Client: A glutamate at the end of a helix marks the site I want to discuss, on a bacterial DUF1737 domain-containing protein. The binder is an antibody Fv, numbered sequentially along each chain.

Target: MADAPLTYRLLTGPDDHAFCQRVSDAIAEGYVLYGSPSVTSNGGQVIAAQAVVLPGFNATVGSESAQ

Starting design: VH: QVQLVQSGAEVKKPGASVKVSCKASGYTFTDYFIHWVRQAPGQGLEWMGYIAPNSGDTSYHQNFKDRVTMTRDTSISTAYMELSRLRSDDTAVYYCARGEYIGGRLIGMAIWGQGTTVTVSS VL: DIVMSQSPSSLSASVGDRVTITCKSSQSLYSSDSKKELLAWYQQKPGKSPKLLIYWATNRYSGVPDRFSGSGSGTDFTLTISSLQPEDFATYYCQQGLRYTTFGQGTKLEIK

Modelled complex:
Amino acid sequence: MADAPLTYRLLTGPDDHAFCQRVSDAIAEGYVLYGSPSVTSNGGQVIAAQAVVLPGFNATVGSESAQ
Amino acid sequence: QVQLVQSGAEVKKPGASVKVSCKASGYTFTDYFIHWVRQAPGQGLEWMGYIAPNSGDTSYHQNFKDRVTMTRDTSISTAYMELSRLRSDDTAVYYCARGEYIGGRLIGMAIWGQGTTVTVSS
Amino acid sequence: DIVMSQSPSSLSASVGDRVTITCKSSQSLYSSDSKKELLAWYQQKPGKSPKLLIYWATNRYSGVPDRFSGSGSGTDFTLTISSLQPEDFATYYCQQGLRYTTFGQGTKLEIK
């Protein structure tokens, strides 16, 4: 299996504590947040999404940091 | 087959810099992060940081952030680690290692270079 | 930084013995996102590079003999060698897989 690192992940799930814990665990693993979170409705359920990236993610594709 | 081969030993004076090379072969260099780990004589392993060869982006441990620079040259599949303003407690063996992944998640480092001894003495 | 404490610092044993080495972390290494304990074990012989033995606390890396096993969860982890062989005398390190990954200080296993 030719695995390469997942340098971009879009975390999705219900807007609840478990989803927040998943995002927190990704940060603890070295991911950083990419962009603002989003929410949508899936027929009566709120779905939250948060992109996270590793340092080494292609900055041209995703980084718009103003600093 | 898959291997990382490092440059030879270095002797430096305090205040100087050292640049260690790590040449990869047997795999697609840009698919895997290269980590740098050092080991002072009689001491344990100390992680310094990594470089992502595809983009050149780095992540450094806070203890080295002001003095370390990690780079690469993808045309020759080689990663570099430069440590500046050397002091005697930087005397160590410096290793490069390839990150290993299952399902895109890091499991550890299974492929290591042979190590480069850097001695800092006046 | 997450502090990784190994015990014992050194130990003497004979060929054929069962040996356990422990590793304690200053915080939980469980990731609810990956559902894995982010803990690896390495073996290092003098003058040689480290060799990956165990990943995600319990999984043997390819080519590692089955006398090596890992266990534990949360903050407490154990490497066990069920029947020591002459080539097992080395220093063993645990490593946490969180950001600013840190190693334990090592456990030196010597021939008795």

Consultant: Every structure and binding effect here is computed, with nothing measured. Each mutant is made from the baseline, the best design so far, and compared with it.

Client: What does light-chain R to F at position 99 do?

Consultant: It ranks lower. CDR-L3 trades a positive charge for an aromatic ring, but neither this mutant nor the starting design has a reliable pose, so contacts cannot explain the result.

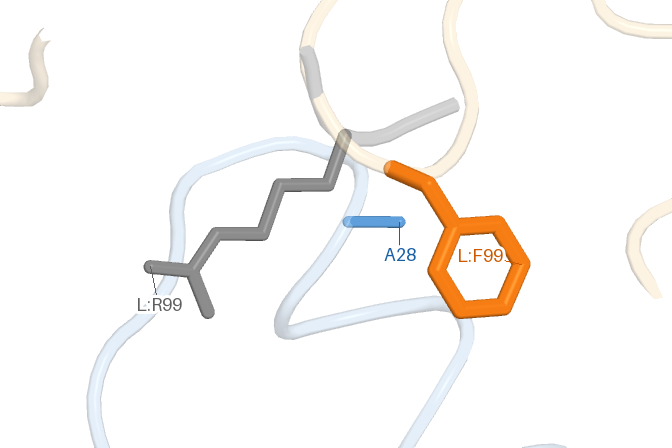
Light-chain R to F at position 99 near target A28, with the old side chain gray, the new one orange and the target blue. Here and below, any dashes link polar atoms that lie close in one sampled model; the discussion ignores those that don't recur across predictions.

Client: And heavy-chain I to S at position 102?

Consultant: That is computed to be unfavorable. A hydrophobic CDR-H3 side chain becomes small and polar, and the antibody's placement stays uncertain.

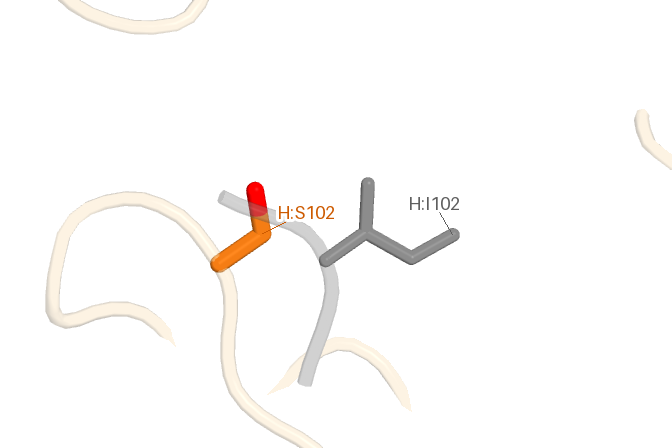
Heavy-chain I to S at position 102, with no target residue close enough to draw.

Client: Next door, heavy-chain Y to V at position 101?

Consultant: This mutant is a poorer predicted binder. CDR-H3 loses a ring and a hydroxyl, with no dependable pose to interpret.

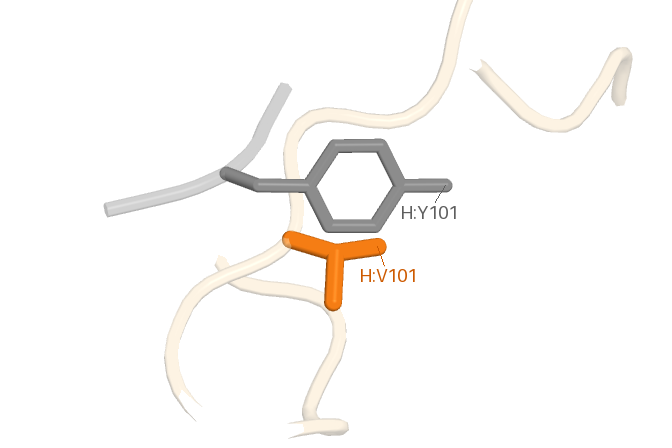
Heavy-chain Y to V at position 101, with no target residue nearby.

Client: What about heavy-chain F to G at position 33?

Consultant: It is predicted to weaken binding. Removing this CDR-H1 side chain leaves the pose unresolved, and the starting design remains the baseline.

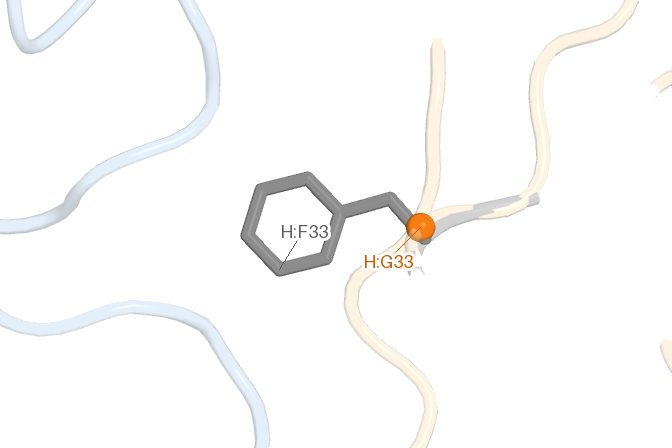
Heavy-chain F to G at position 33, with no target residue within drawing range.

Client: And light-chain D to F at position 33?

Consultant: That is expected to enhance affinity greatly, and it becomes the baseline. Where the aspartate version had no credible pose, this CDR-L1 phenylalanine nestles among target R9, L11, D25, A26, E29, Y31 and V52, where helix meets strands. The ring probably covers nonpolar surface there, while aspartate would bring a negative charge close to target D25 and E29.

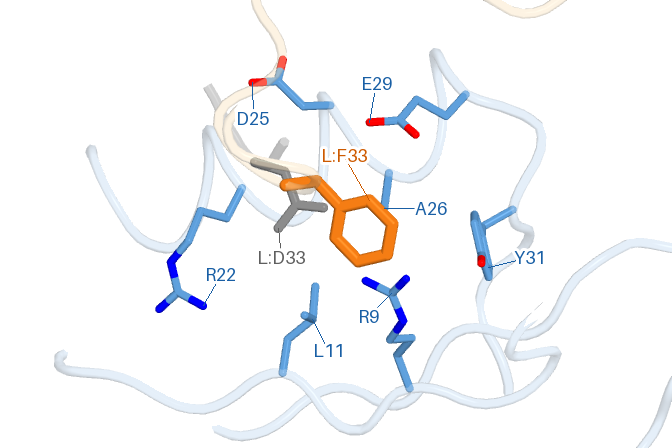
Light-chain D to F at position 33 among target R9, L11, R22, D25, A26, E29 and Y31.

Client: How does light-chain F to V at position 33 compare?

Consultant: It ranks far lower. Valine touches target R9, R22, D25 and A26, but loses the ring's contacts with L11, E29, Y31 and V52. Light-chain S34 gains a backbone hydrogen bond to target E29, apparently too little compensation. This pocket seems to need reach as well as hydrophobicity.

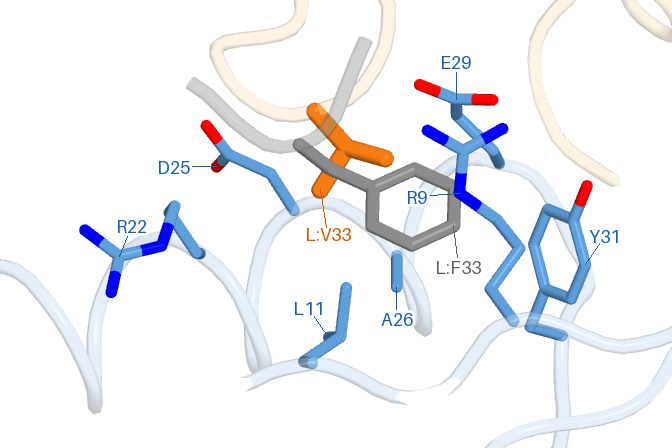
Light-chain F to V at position 33 among target R9, L11, R22, D25, A26, E29 and Y31.

Client: What happens with light-chain L to Y at position 38?

Consultant: The mutation is computed to be unfavorable. The CDR-L1 leucine rests against target E29, and tyrosine keeps that contact and adds a hydrogen bond. However, light-chain L98 leaves target A28, and light-chain R99 loses both its backbone hydrogen bond with target A28 and its contact with G30. The larger ring may ease CDR-L3 away from the helix end.

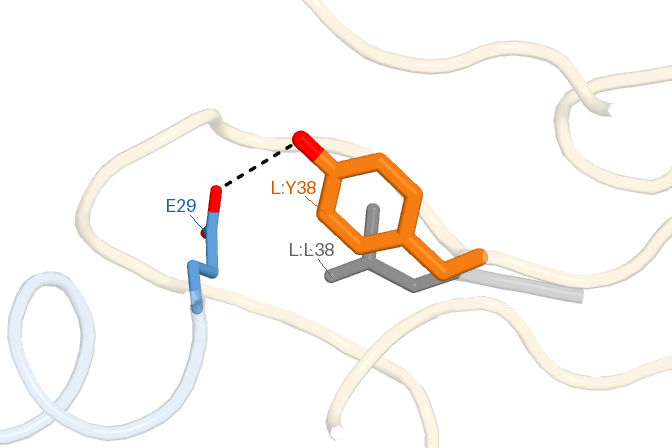
Light-chain L to Y at position 38 beside target E29.

Client: And light-chain L to R at position 38?

Consultant: It is a much poorer predicted binder. Arginine still lies against target E29 and forms a salt bridge with it, while heavy-chain N54 gains a hydrogen bond to the target G56 backbone. But packing disappears between heavy-chain D57 and target G56, and between light-chain L98 and R99 and target A28 and G30. As with tyrosine, a local gain seems to disturb neighboring contacts.

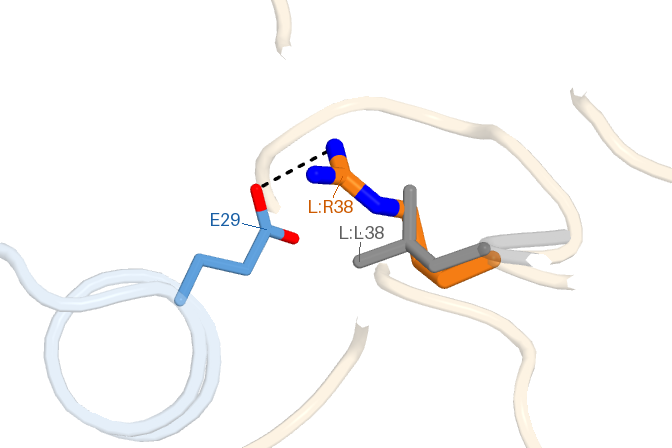
Light-chain L to R at position 38 beside target E29.

Client: What of light-chain F to E at position 33?

Consultant: That is predicted to weaken binding sharply. Glutamate makes a salt bridge with target R22, but of the ring's partners it retains only target L11. Heavy-chain S55 also stops pressing against target G56. A charge pair appears to be a poor substitute for filling the pocket.

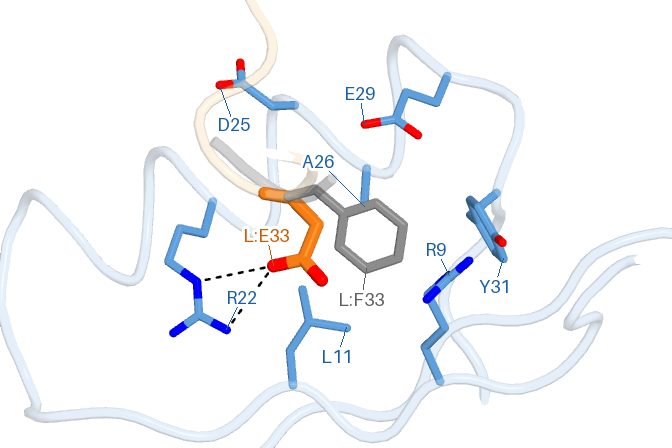
Light-chain F to E at position 33 among target R9, L11, R22, D25, A26, E29 and Y31.

Client: How about heavy-chain F to V at position 33?

Consultant: It ranks far lower. Phenylalanine leans on target L54, whereas valine meets P55 in a shifted pose. Heavy-chain A52, Y101 and G104 gain contacts with target P55, L54 and Y31, respectively, but heavy-chain Y32 loses packing with target D3, and heavy-chain S55 and D57 lose interactions with target G56. A large ring here may help hold the heavy chain in place.

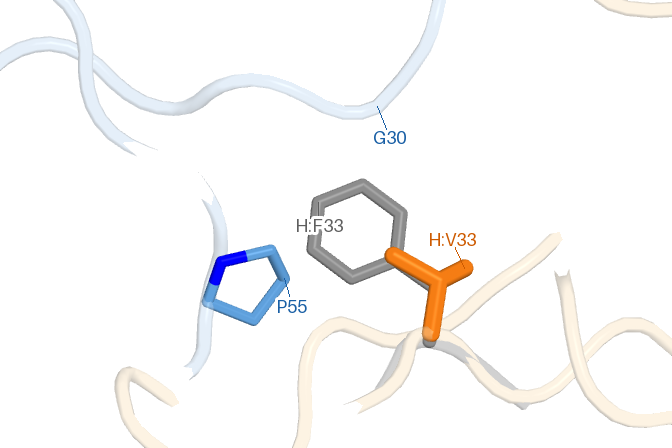
Heavy-chain F to V at position 33 near target G30 and P55.

Client: And heavy-chain N to D at position 54?

Consultant: This is expected to reduce affinity substantially. The CDR-H2 asparagine only grazes target G56 and F57, yet with aspartate the antibody can no longer be placed reliably. Such light contacts do not explain the loss, though the added charge may be unwelcome on an acidic target.

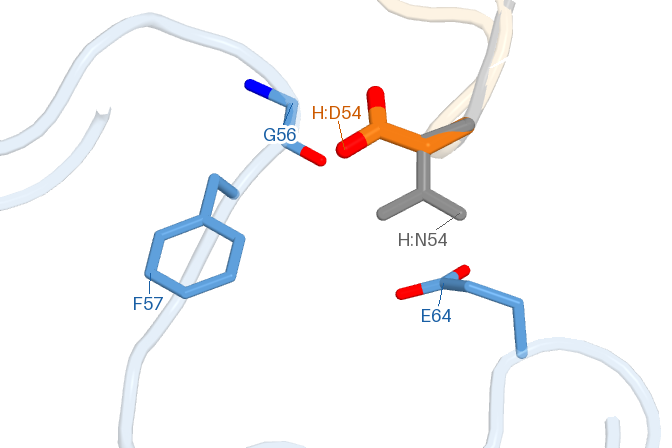
Heavy-chain N to D at position 54 near target G56, F57 and E64.

Client: What does light-chain L to D at position 38 do?

Consultant: It is computed to be strongly unfavorable. Leucine's packing against target E29 gives way to an uncertain pose, plausibly because two carboxylates repel. Leucine stays in the baseline.

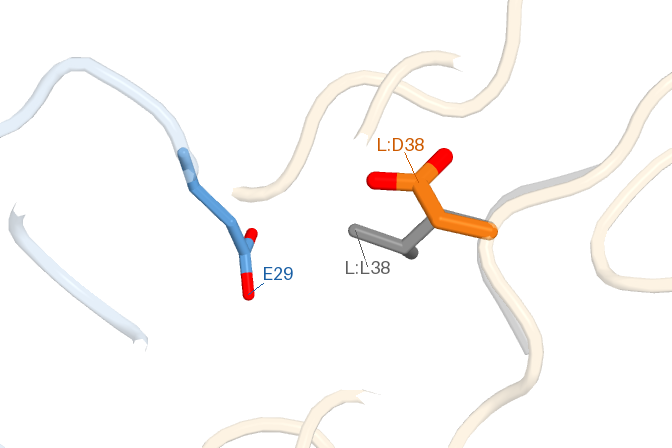
Light-chain L to D at position 38 beside target E29.

Client: And heavy-chain F to W at position 33?

Consultant: That is predicted to strengthen binding, and it joins light-chain F33 in the baseline. Tryptophan keeps the contact with target L54, reaches F57 and hydrogen-bonds to the P55 backbone. Heavy-chain Y32 also picks up target P5. The indole offers a broader surface and an NH donor that phenylalanine lacks, which probably suits this target loop.

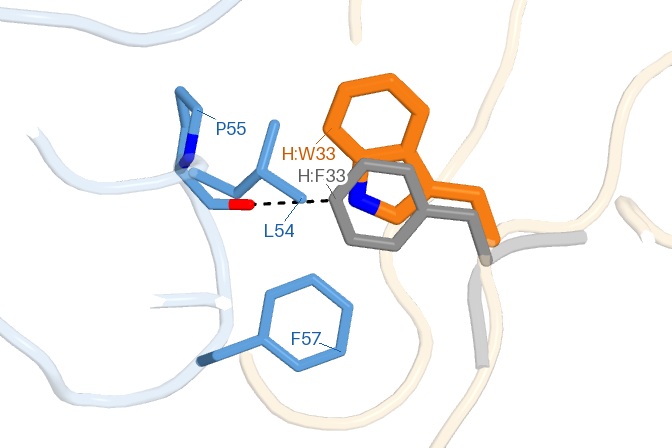
Heavy-chain F to W at position 33 beside target L54, P55 and F57.

Client: What about light-chain S to Y at position 31?

Consultant: The mutant is a far poorer predicted binder. The CDR-L1 serine hydrogen-bonds to target E29, while tyrosine yields no trustworthy pose. Its hydroxyl sits much farther out, and its ring may crowd the helix.

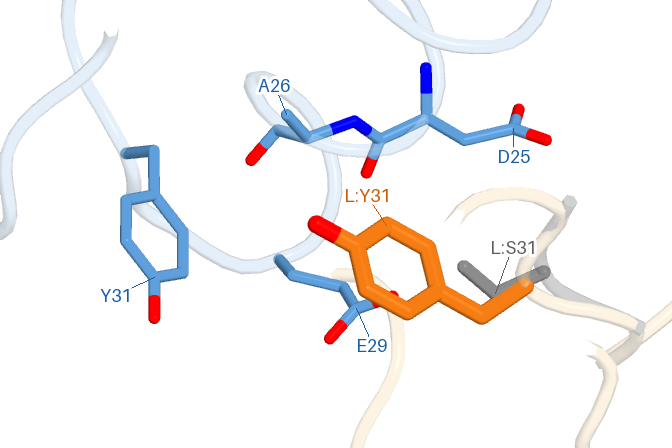
Light-chain S to Y at position 31 near target D25, A26, E29 and Y31.

Client: How does heavy-chain A to W at position 52 fare?

Consultant: It ranks lower. The CDR-H2 alanine touches target G56, whereas tryptophan contacts P5, L54 and P55 and hydrogen-bonds to the P55 backbone. Heavy-chain W33 gains packing with target G30 and P55 but loses L54 and its own hydrogen bond to P55, and heavy-chain Y32 loses target P5. The two tryptophans seem to compete for one spot.

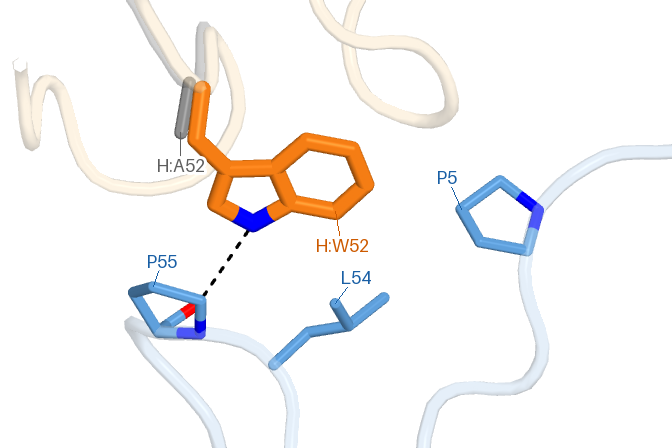
Heavy-chain A to W at position 52 near target P5, L54 and P55.

Client: And heavy-chain A to V at position 52?

Consultant: That is expected to reduce affinity. Valine meets target P55 instead of G56. Heavy-chain W33 gains packing with target P55 but loses its hydrogen bond there and its F57 contact, and heavy-chain Y32 again loses target P5. Heavy-chain N54 does gain a hydrogen bond to the target G56 backbone, but even modest bulk appears to unsettle the neighboring tryptophan.

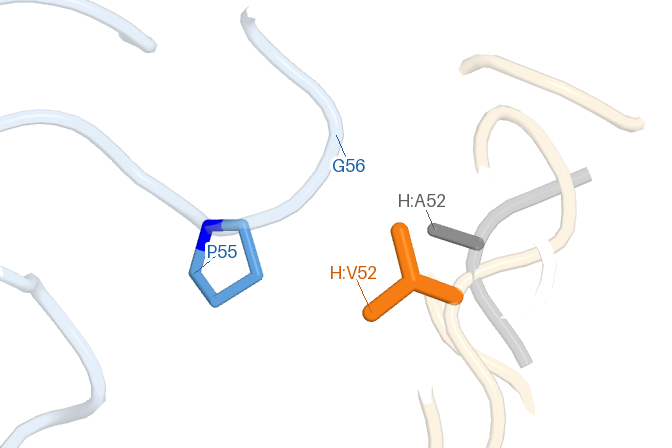
Heavy-chain A to V at position 52 beside target P55 and G56.

Client: What happens with heavy-chain G to I at position 103?

Consultant: It is predicted to weaken binding markedly. The CDR-H3 glycine hydrogen-bonds through its backbone to target D3, while isoleucine lies against target L6 and the pose moves. Heavy-chain W33 gains target G30 and heavy-chain Y101 gains target E29 and L54, but heavy-chain Y32 loses its packing along target D3, A4 and P5. Glycine's small size or flexibility probably allows the closer fit.

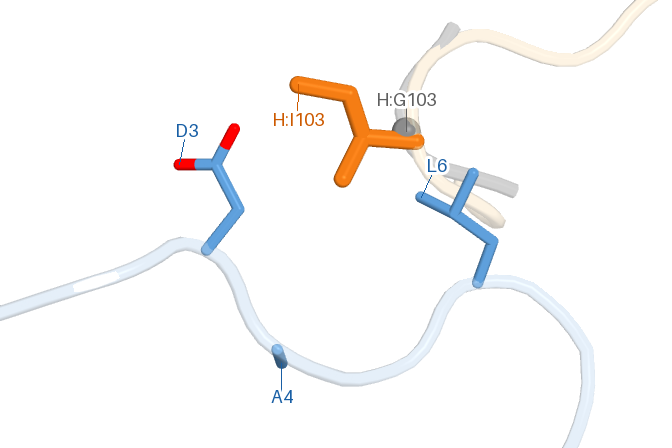
Heavy-chain G to I at position 103 near target D3, A4 and L6.

Client: Which design is best overall?

Consultant: The one carrying light-chain D to F at position 33 and heavy-chain F to W at position 33. It ranks far higher than the start, and its predicted interface is moderately confident.

Final design: VH: QVQLVQSGAEVKKPGASVKVSCKASGYTFTDYWIHWVRQAPGQGLEWMGYIAPNSGDTSYHQNFKDRVTMTRDTSISTAYMELSRLRSDDTAVYYCARGEYIGGRLIGMAIWGQGTTVTVSS VL: DIVMSQSPSSLSASVGDRVTITCKSSQSLYSSFSKKELLAWYQQKPGKSPKLLIYWATNRYSGVPDRFSGSGSGTDFTLTISSLQPEDFATYYCQQGLRYTTFGQGTKLEIK

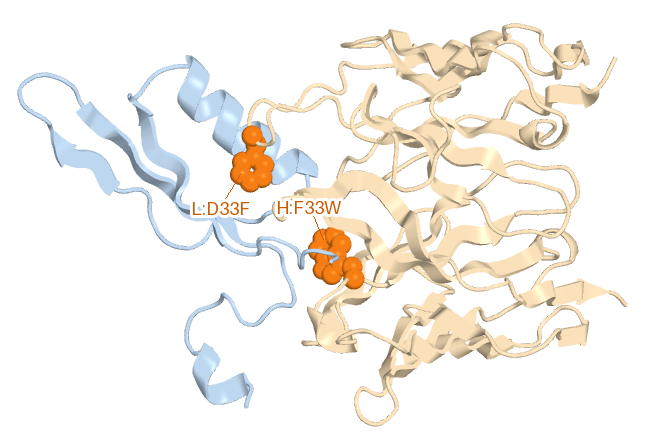
The whole final complex, with the target pale blue, the binder pale orange and the side chains that differ from the start as orange spheres.

Client: So what does this target want from a binder?

Consultant: The predictions favor two aromatic anchors. Light-chain F33 fills the pocket around target L11, A26, Y31 and V52. Heavy-chain W33 spans target L54 and F57 while hydrogen-bonding to the P55 backbone.

Around these anchors, they favor compact side chains. Light-chain S31, S32 and S34 supply hydrogen bonds to target D25 and E29, and light-chain L38 meets target E29 while leaving CDR-L3 against A28 and G30. Heavy-chain A52 seems to leave room for the tryptophan. Heavy-chain Y32 and Y101, with the backbones of G103 and G104, hold the target stretch from D3 to L6.

The predictions argue against shrinking either anchor, placing acids at light-chain 33 or 38 or heavy-chain 54, and adding bulk at light-chain 31 or 38 or heavy-chain 52 or 103. They favor preserving this packing over trading it for a new salt bridge or hydrogen bond.